A nanobody against a Kitasatospora acyl carrier protein

The surface covered by the nanobody was a largely acidic, helical face of an acyl carrier protein from an unclassified Kitasatospora, with hydrophobic side chains among the charges and loops along its edge. All structures and binding effects described here were predicted by computation, and none was measured.

Target sequence: MSSHVHPDLAEILVTAFQVPTEEVRPTATLEELGLDSLAVIELADILAERLAVQVTEGELAAGSSLAAVSALLGDRTGAR

Starting nanobody: QVQLQESGGGLVQPGGSLRLSCAASGRTIIDYYMSWFRQAPGKEREFVAVALRGGRGTFYADSVQGRFTVSRDDAKNTVYLQMNSLKPEDTAVYYCAILPHLSSRRSDPYWGQGTQVTVSS

Predicted starting complex, target first:
């Protein structure tokens, strides 16, 4: 489990979804940060575009912490 | 200056099908989310379906999953909604929307005028 939030994930949450920087913590969930289902769909789309990773809305919406999402992103970006 | 023109609505019996079209002008749609929303009398406008930018995917409201199919033809600057197995609950004005963002905090949708779909015996 990552003890940090993936840097690109953190930047996207702050800039595209206007999440306050102090709320971007490894233990936070997307639901706790106020992202609704359409926002999660958009987050997956931005991640696919920026990081060349395929993540599903379901993988992001399962109550996963930012640390869990960050680990998922790390697992899927290493081949590039 | 973007304009969205919906067409294809009408009266149909339960179990029937309709195909809605939304032709966009004044802007190419390739870099935008193209969505369908609907509004029944006395209710708030609700999300129906979205075709992601560049054709990367589609998503649907639970109430229409498996019955409706959204598609986009970026070369024709047009979005479609194929509506099968229609139910009386699908009766609404259907709106096409061009969205730079899906998130409500950044959403700035451009709406069409809407097309009426009525599902009744």
């Amino acid at each position: 489990m990552s003890s940090h939030v993936h840097p690109d994930l953190a930047e996207i949450l702050v800039t595209a979804f206007q999440v306050p920087t102090e709320e971007v913590r490894p233990t936070a969930t997307l639901e706790e940060l106020g992202l609704d289902s359409l926002a999660v769909i958009e987050l997956a789309d931005i991640l696919a575009e920026r990081l060349a990773v395929q993540v599903t809305e379901g993988e992001l919406a399962a109550g996963s912490s930012l640390a869990a999402v960050s680990a998922l992103l790390g697992d899927r970006t290493g081949a590039r | 200056q973007v304009q969205l023109q919906e067409s294809g609505g009408g009266l149909v019996q339960p179990g029937g099908s309709l195909r809605l079209s939304c032709a966009a002008s004044g802007r190419t749609i390739i870099d935008y989310y193209m969505s369908w929303f609907r509004q029944a009398p006395g209710k708030e406008r609700e999300f129906v379906a979205v075709a992601l930018r560049g054709g990367r995917g589609t998503f649907y409201a639970d109430s229409v999953q498996g019955r409706f199919t959204v598609s986009r033809d970026d070369a024709k600057n047009t979005v479609y909604l194929q509506m099968n197995s229609l139910k009386p609950e699908d009766t609404a004005v259907y709106y096409c929307a061009i969205l730079p963002h899906l998130s409500s905090r950044r959403s700035d949708p451009y709406w069409g005028q809407g097309t009426q779909v009525t599902v009744s015996s």

Numbering runs sequentially along each chain, with no antibody scheme. In the starting model, the nanobody's CDR3 lay across target F17, L38, A39, I41 and E42, while CDR2 reached target D45, E49 and E57. Each candidate made nanobody mutations in the incumbent, the best design so far, and was compared with it.

The first candidate combined G54->R in CDR2 with S103->D in CDR3, and predicted binding improved. Position 54 made no steady contact either way. Like the serine, the aspartate lay against target F17 and A39 and hydrogen bonded through its backbone to E42. These contacts did not explain the gain, but both mutations were carried forward.

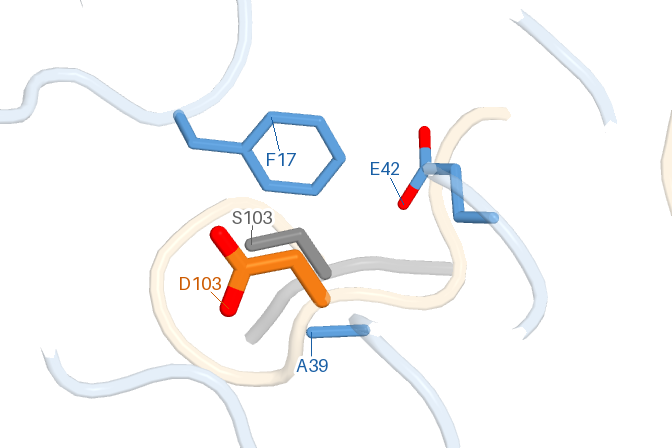
S103->D beside target F17, A39 and E42, with the old side chain gray, the new one orange and target residues blue. Here and below, any dashes link polar atoms that lie close in one sampled model; the text follows the consensus of the predictions, so the two can differ.

With Y33->A in CDR1 and L102->A in CDR3, computed binding fell sharply, and the complex could not be modelled reliably. The tyrosine had touched target E42 and hydrogen bonded to D45, while the leucine had nestled against L38, I41 and E42. Losing either side chain could have been responsible.

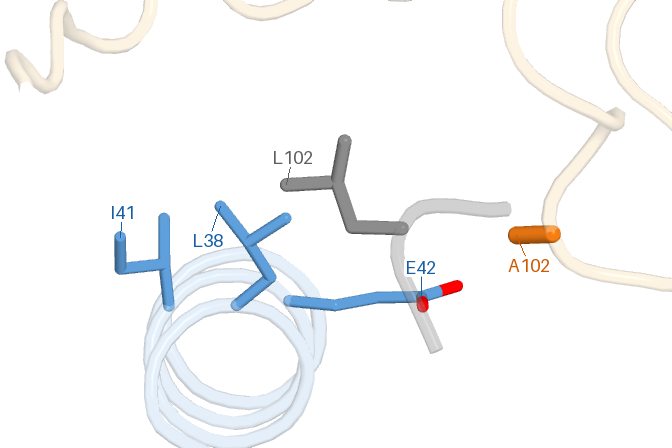
L102->A, laid onto the earlier pose, with target L38, I41 and E42.

P100->E with H101->Q came out ahead in the prediction and became the incumbent. Position 100 still only grazed target E42, and the glutamine rested against that residue where histidine had hydrogen bonded to it. Nanobody R106 gained contact with target F17, while nanobody Y33 lost E42. Nothing here clearly accounted for the improvement.

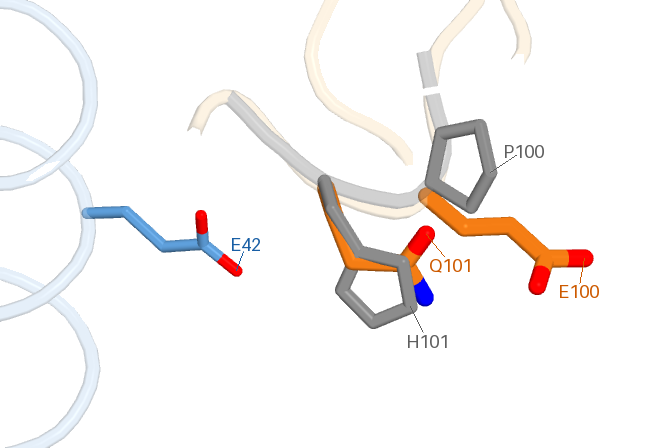
H101->Q and P100->E beside target E42.

D103->Y and S104->H were predicted to weaken binding greatly. Tyrosine kept the contacts with target F17 and A39, but histidine gave up the serine's hydrogen bond to D36 and merely brushed Q18. Nanobody R56 and R105 also lost polar contacts, suggesting that the added bulk disturbed the wider fit.

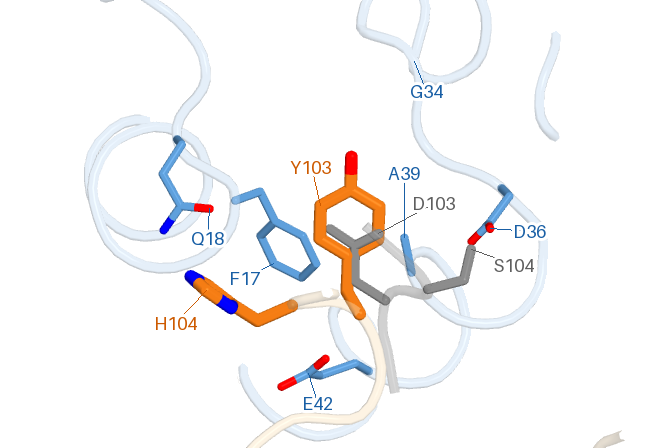
D103->Y and S104->H with target F17, Q18, D36, A39 and E42.

Next came L52->A in CDR2 with L102->I, and predicted binding was much reduced. Alanine scarcely reached target D45, against which L52 had rested. Isoleucine held I41 and E42 but lost L38, perhaps because it branches closer to the backbone than leucine.

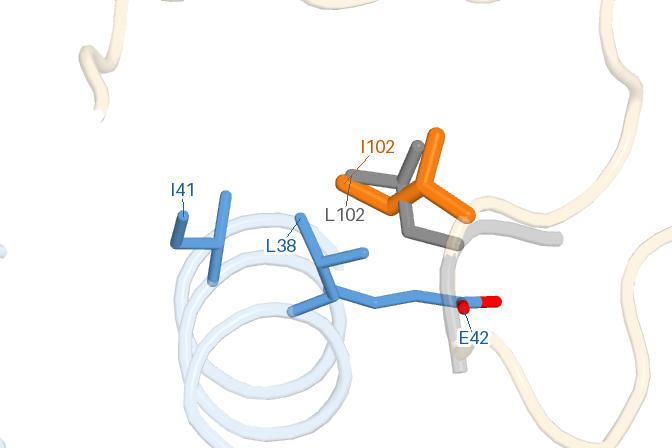
L102->I with target L38, I41 and E42.

Computed binding went down with Q101->H and D103->A. The restored histidine hardly met target E42. Alanine kept the contacts with F17 and A39 and removed a negative charge near target D36, so relieving that apparent repulsion was not enough to favor this pair.

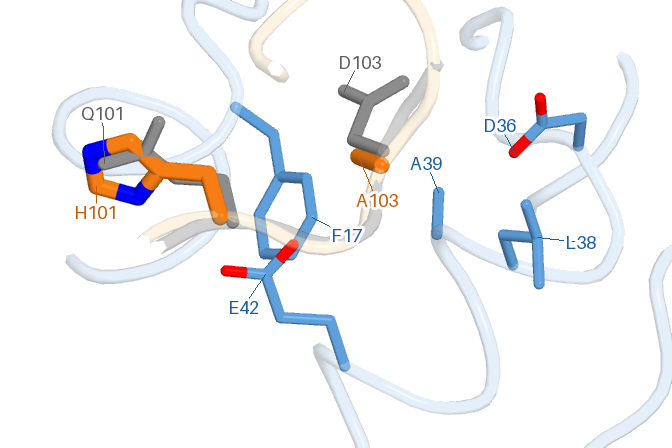
D103->A and Q101->H with target F17, D36, A39 and E42.

Pairing F59->Y in CDR2 with D103->K left the candidate far behind in the prediction. Tyrosine kept the contacts with target I41 and E57. Lysine formed a salt bridge with D36 but left F17, while nanobody L102 lost target L38 and nanobody R56 lost its bridge to E49. The new charge pair may have come at the expense of the surrounding fit.

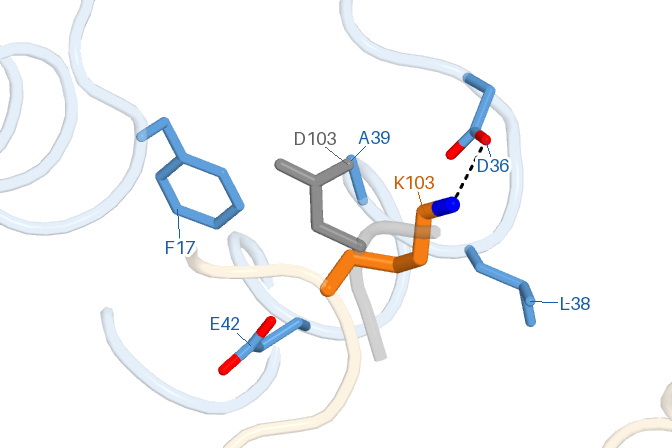
D103->K with target F17, D36, L38, A39 and E42.

For L102->R with S104->D, computed binding dropped steeply and no dependable pose emerged. The pair put a charge where leucine had met target L38 and I41, and an acid where serine had bonded to the acidic D36. Both were plausible liabilities.

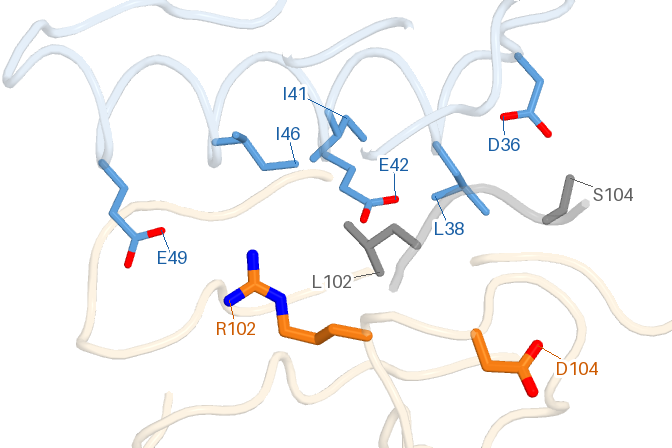
L102->R and S104->D, laid onto the earlier pose, with target D36, L38, I41 and E42.

Q101->Y with D103->A was predicted to weaken binding. Tyrosine made only glancing contact with target E42, and this time the alanine sat against L38 and A39 instead of F17 and A39. Nanobody L102 lost target I41 and nanobody S104 lost its bond to D36, which probably outweighed new packing by CDR2.

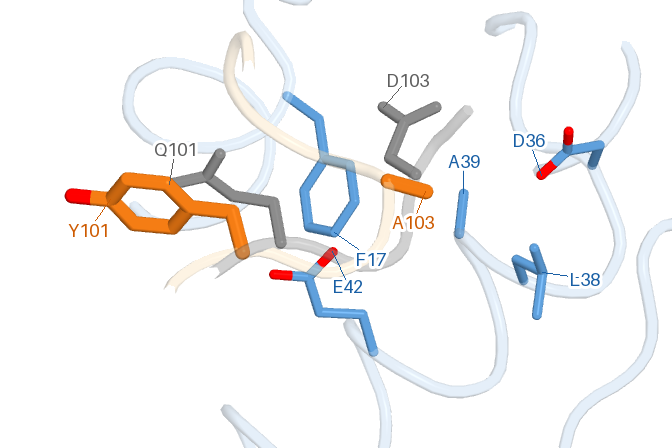
D103->A and Q101->Y with target F17, D36, L38, A39 and E42.

E100->K and L102->K greatly reduced predicted binding and left the docking uncertain. Lysines might seem to suit an acidic target, but position 100 had been peripheral, and position 102 faced hydrophobic target L38 and I41 as well as E42.

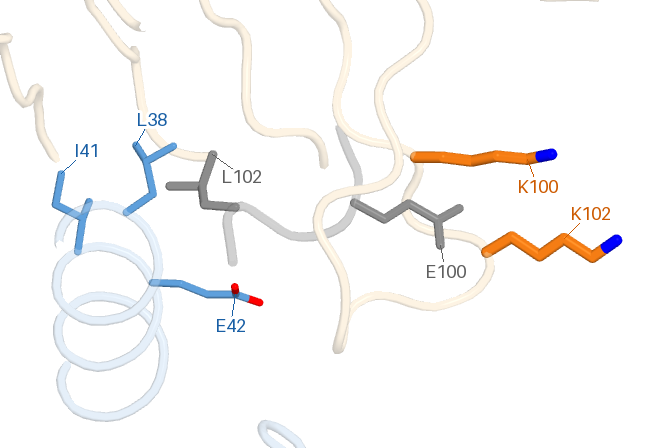
L102->K and E100->K, laid onto the earlier pose, with target L38, I41 and E42.

The candidate carrying L102->F and D103->G also came out far behind in the prediction. Phenylalanine touched target L38 and E42 but missed I41. Glycine kept the backbone bond to E42 but had no side chain to cover F17 and A39. Neighboring nanobody S104 and R105 lost their hydrogen bonds to target D36 and F17, consistent with a less well seated loop.

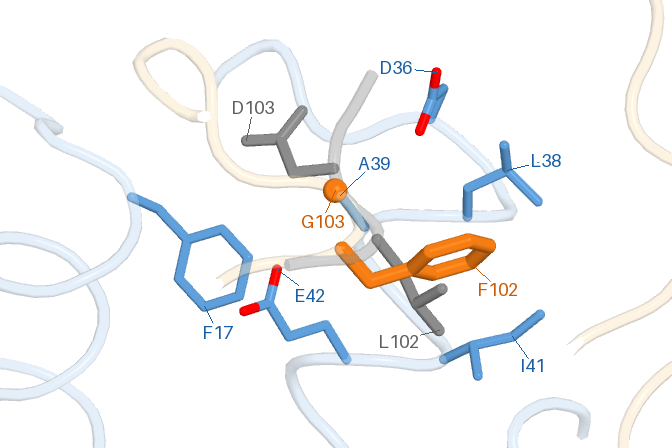
D103->G and L102->F with target F17, L38, A39, I41 and E42.

R53->M in CDR2 with R105->L lowered computed binding. Methionine could not replace the salt bridges to target D45 and E49, and leucine, just brushing G34, could not donate the arginine's hydrogen bond to the backbone of F17. Either loss could explain the decline.

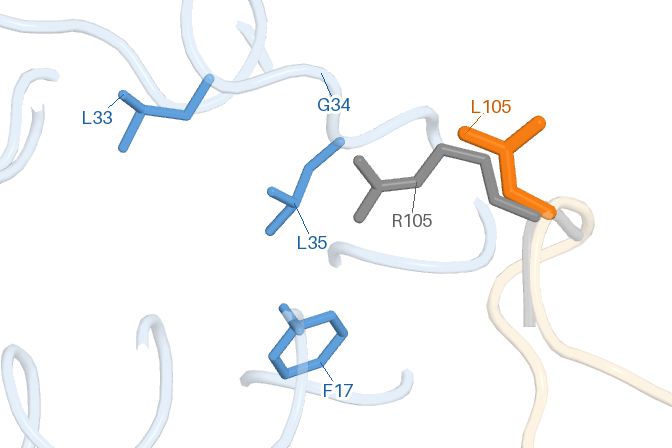
R105->L with target F17, L33, G34 and L35.

After Q101->F and L102->T, predicted binding was far weaker and the nanobody shifted on the target. Phenylalanine spread across target A16, F17, E42 and I46, but threonine made no steady contact. The new aromatic packing apparently could not make up for what leucine had provided.

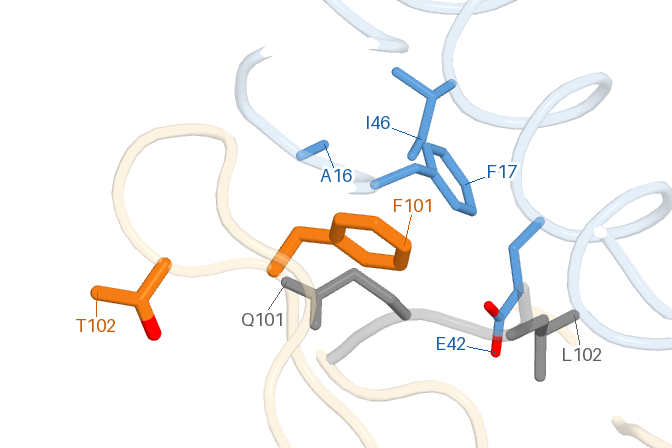
Q101->F and L102->T, with the old binder laid onto the new pose, near target A16, F17, E42 and I46.

D103->H together with R106->N sent computed binding well down. Histidine added hydrogen bonds to target E42 and the backbone of A16. Asparagine, however, made no lasting contact, whereas the arginine had bonded to A16, lain against A16 and F17, and formed a salt bridge with E42. Nanobody L102 also lost target I41. Reduced hydrophobic contact may have outweighed the new bonds.

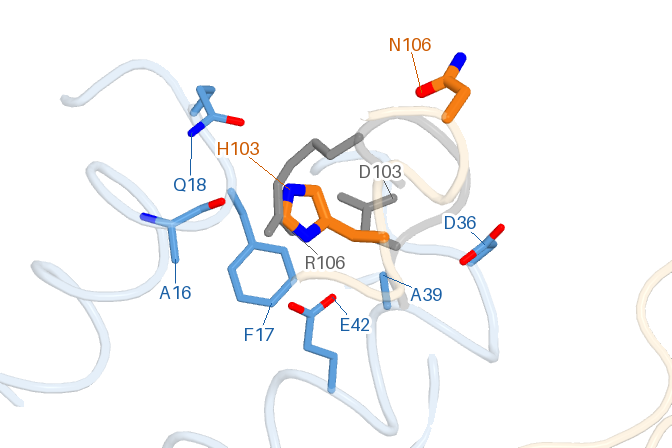
D103->H and R106->N with target A16, F17, A39 and E42.

R56->I in CDR2 and L102->F were predicted to weaken binding severely, with no trustworthy pose. Isoleucine could not form the arginine's salt bridges to target D45 and E49, and a rigid ring again replaced the leucine at L38 and I41. Their effects could not be separated.

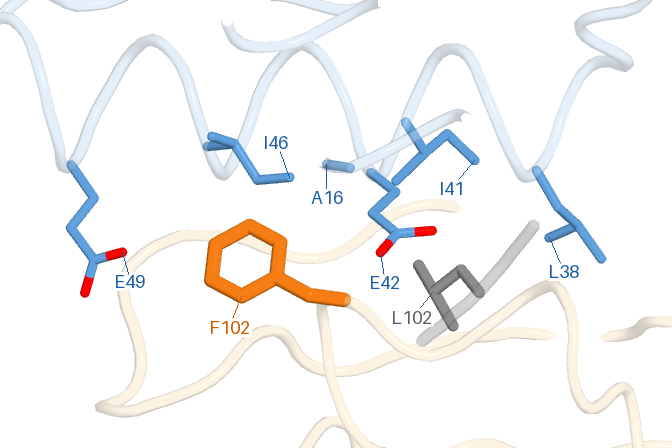
L102->F, laid onto the earlier pose, with target L38, I41 and E42.

With S104->D and R105->S, predicted binding was greatly reduced. Aspartate lost the hydrogen bond to target D36 and only skimmed it, as might be expected of like charges. Serine was probably too short to reach the backbone of target F17, and made no steady contact.

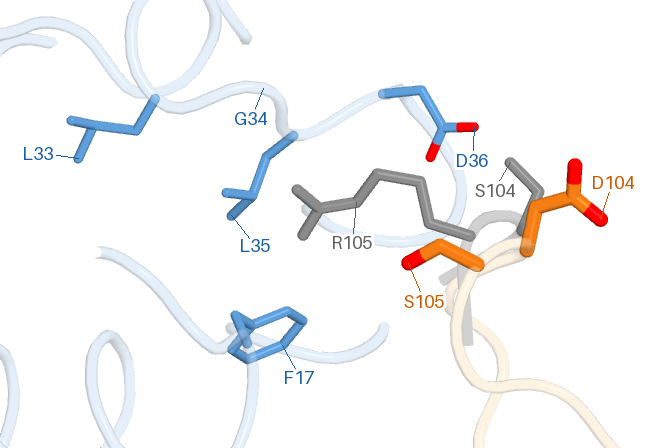
R105->S and S104->D with target F17, G34 and D36.

L99->A with R106->F raised computed binding, and both mutations were kept. Position 99 had no steady target contact before or after. Phenylalanine gave up the arginine's bonds to target A16 and E42 but packed against F17 and Q18, while nanobody F47 and R56 gained contact with target I41 and A48. Aromatic packing may suit this edge, although L99->A could have helped indirectly.

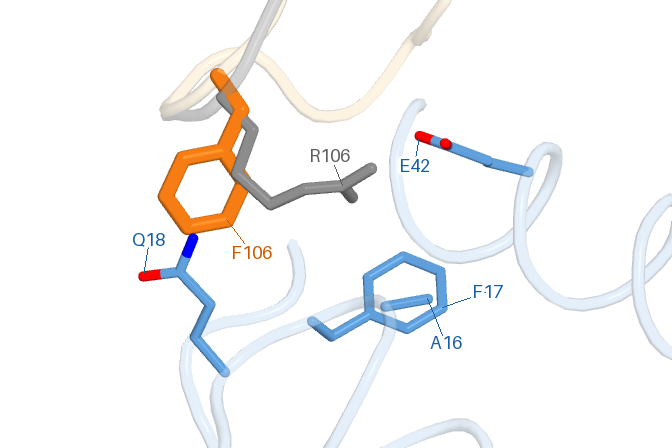
R106->F with target A16, F17, Q18 and E42.

That candidate was the best overall, with a confidently modelled interface and predicted binding far better than the start. It carried G54->R, L99->A, P100->E, H101->Q, S103->D and R106->F.

Final nanobody: QVQLQESGGGLVQPGGSLRLSCAASGRTIIDYYMSWFRQAPGKEREFVAVALRRGRGTFYADSVQGRFTVSRDDAKNTVYLQMNSLKPEDTAVYYCAIAEQLDSRFSDPYWGQGTQVTVSS

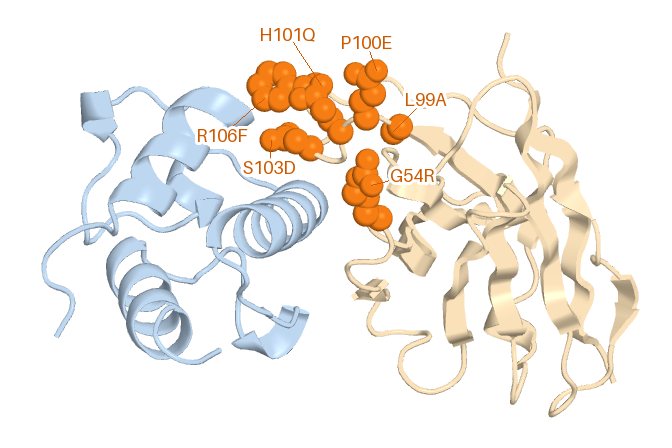
The final complex, with the target pale blue, the binder pale orange and side chains that differ from the start as orange spheres.

Because mutations always came in pairs, single-position preferences remain inferences. The predictions favored leucine at nanobody 102, against target L38 and I41, with its backbone bonded to E42. Every candidate replacing it fared much worse, whether the substitute was small, branched, aromatic or charged. Nanobody F47 and F59 supplied further aromatic packing on target I41. Around target D45 and E49, the favored designs kept nanobody R53 and R56 for salt bridges, with Y33 and L52 against D45.

Along the loop edge, the predictions favored aspartate at nanobody 103 despite nearby target D36, a small hydrogen-bonding serine at 104, arginine at 105 to reach the target backbone, and phenylalanine at 106 against target F17 and Q18. They argued against an acid at 104, against stripping the CDR2 arginines, and against adding positive charge at 102 or 103 simply because the target is acidic.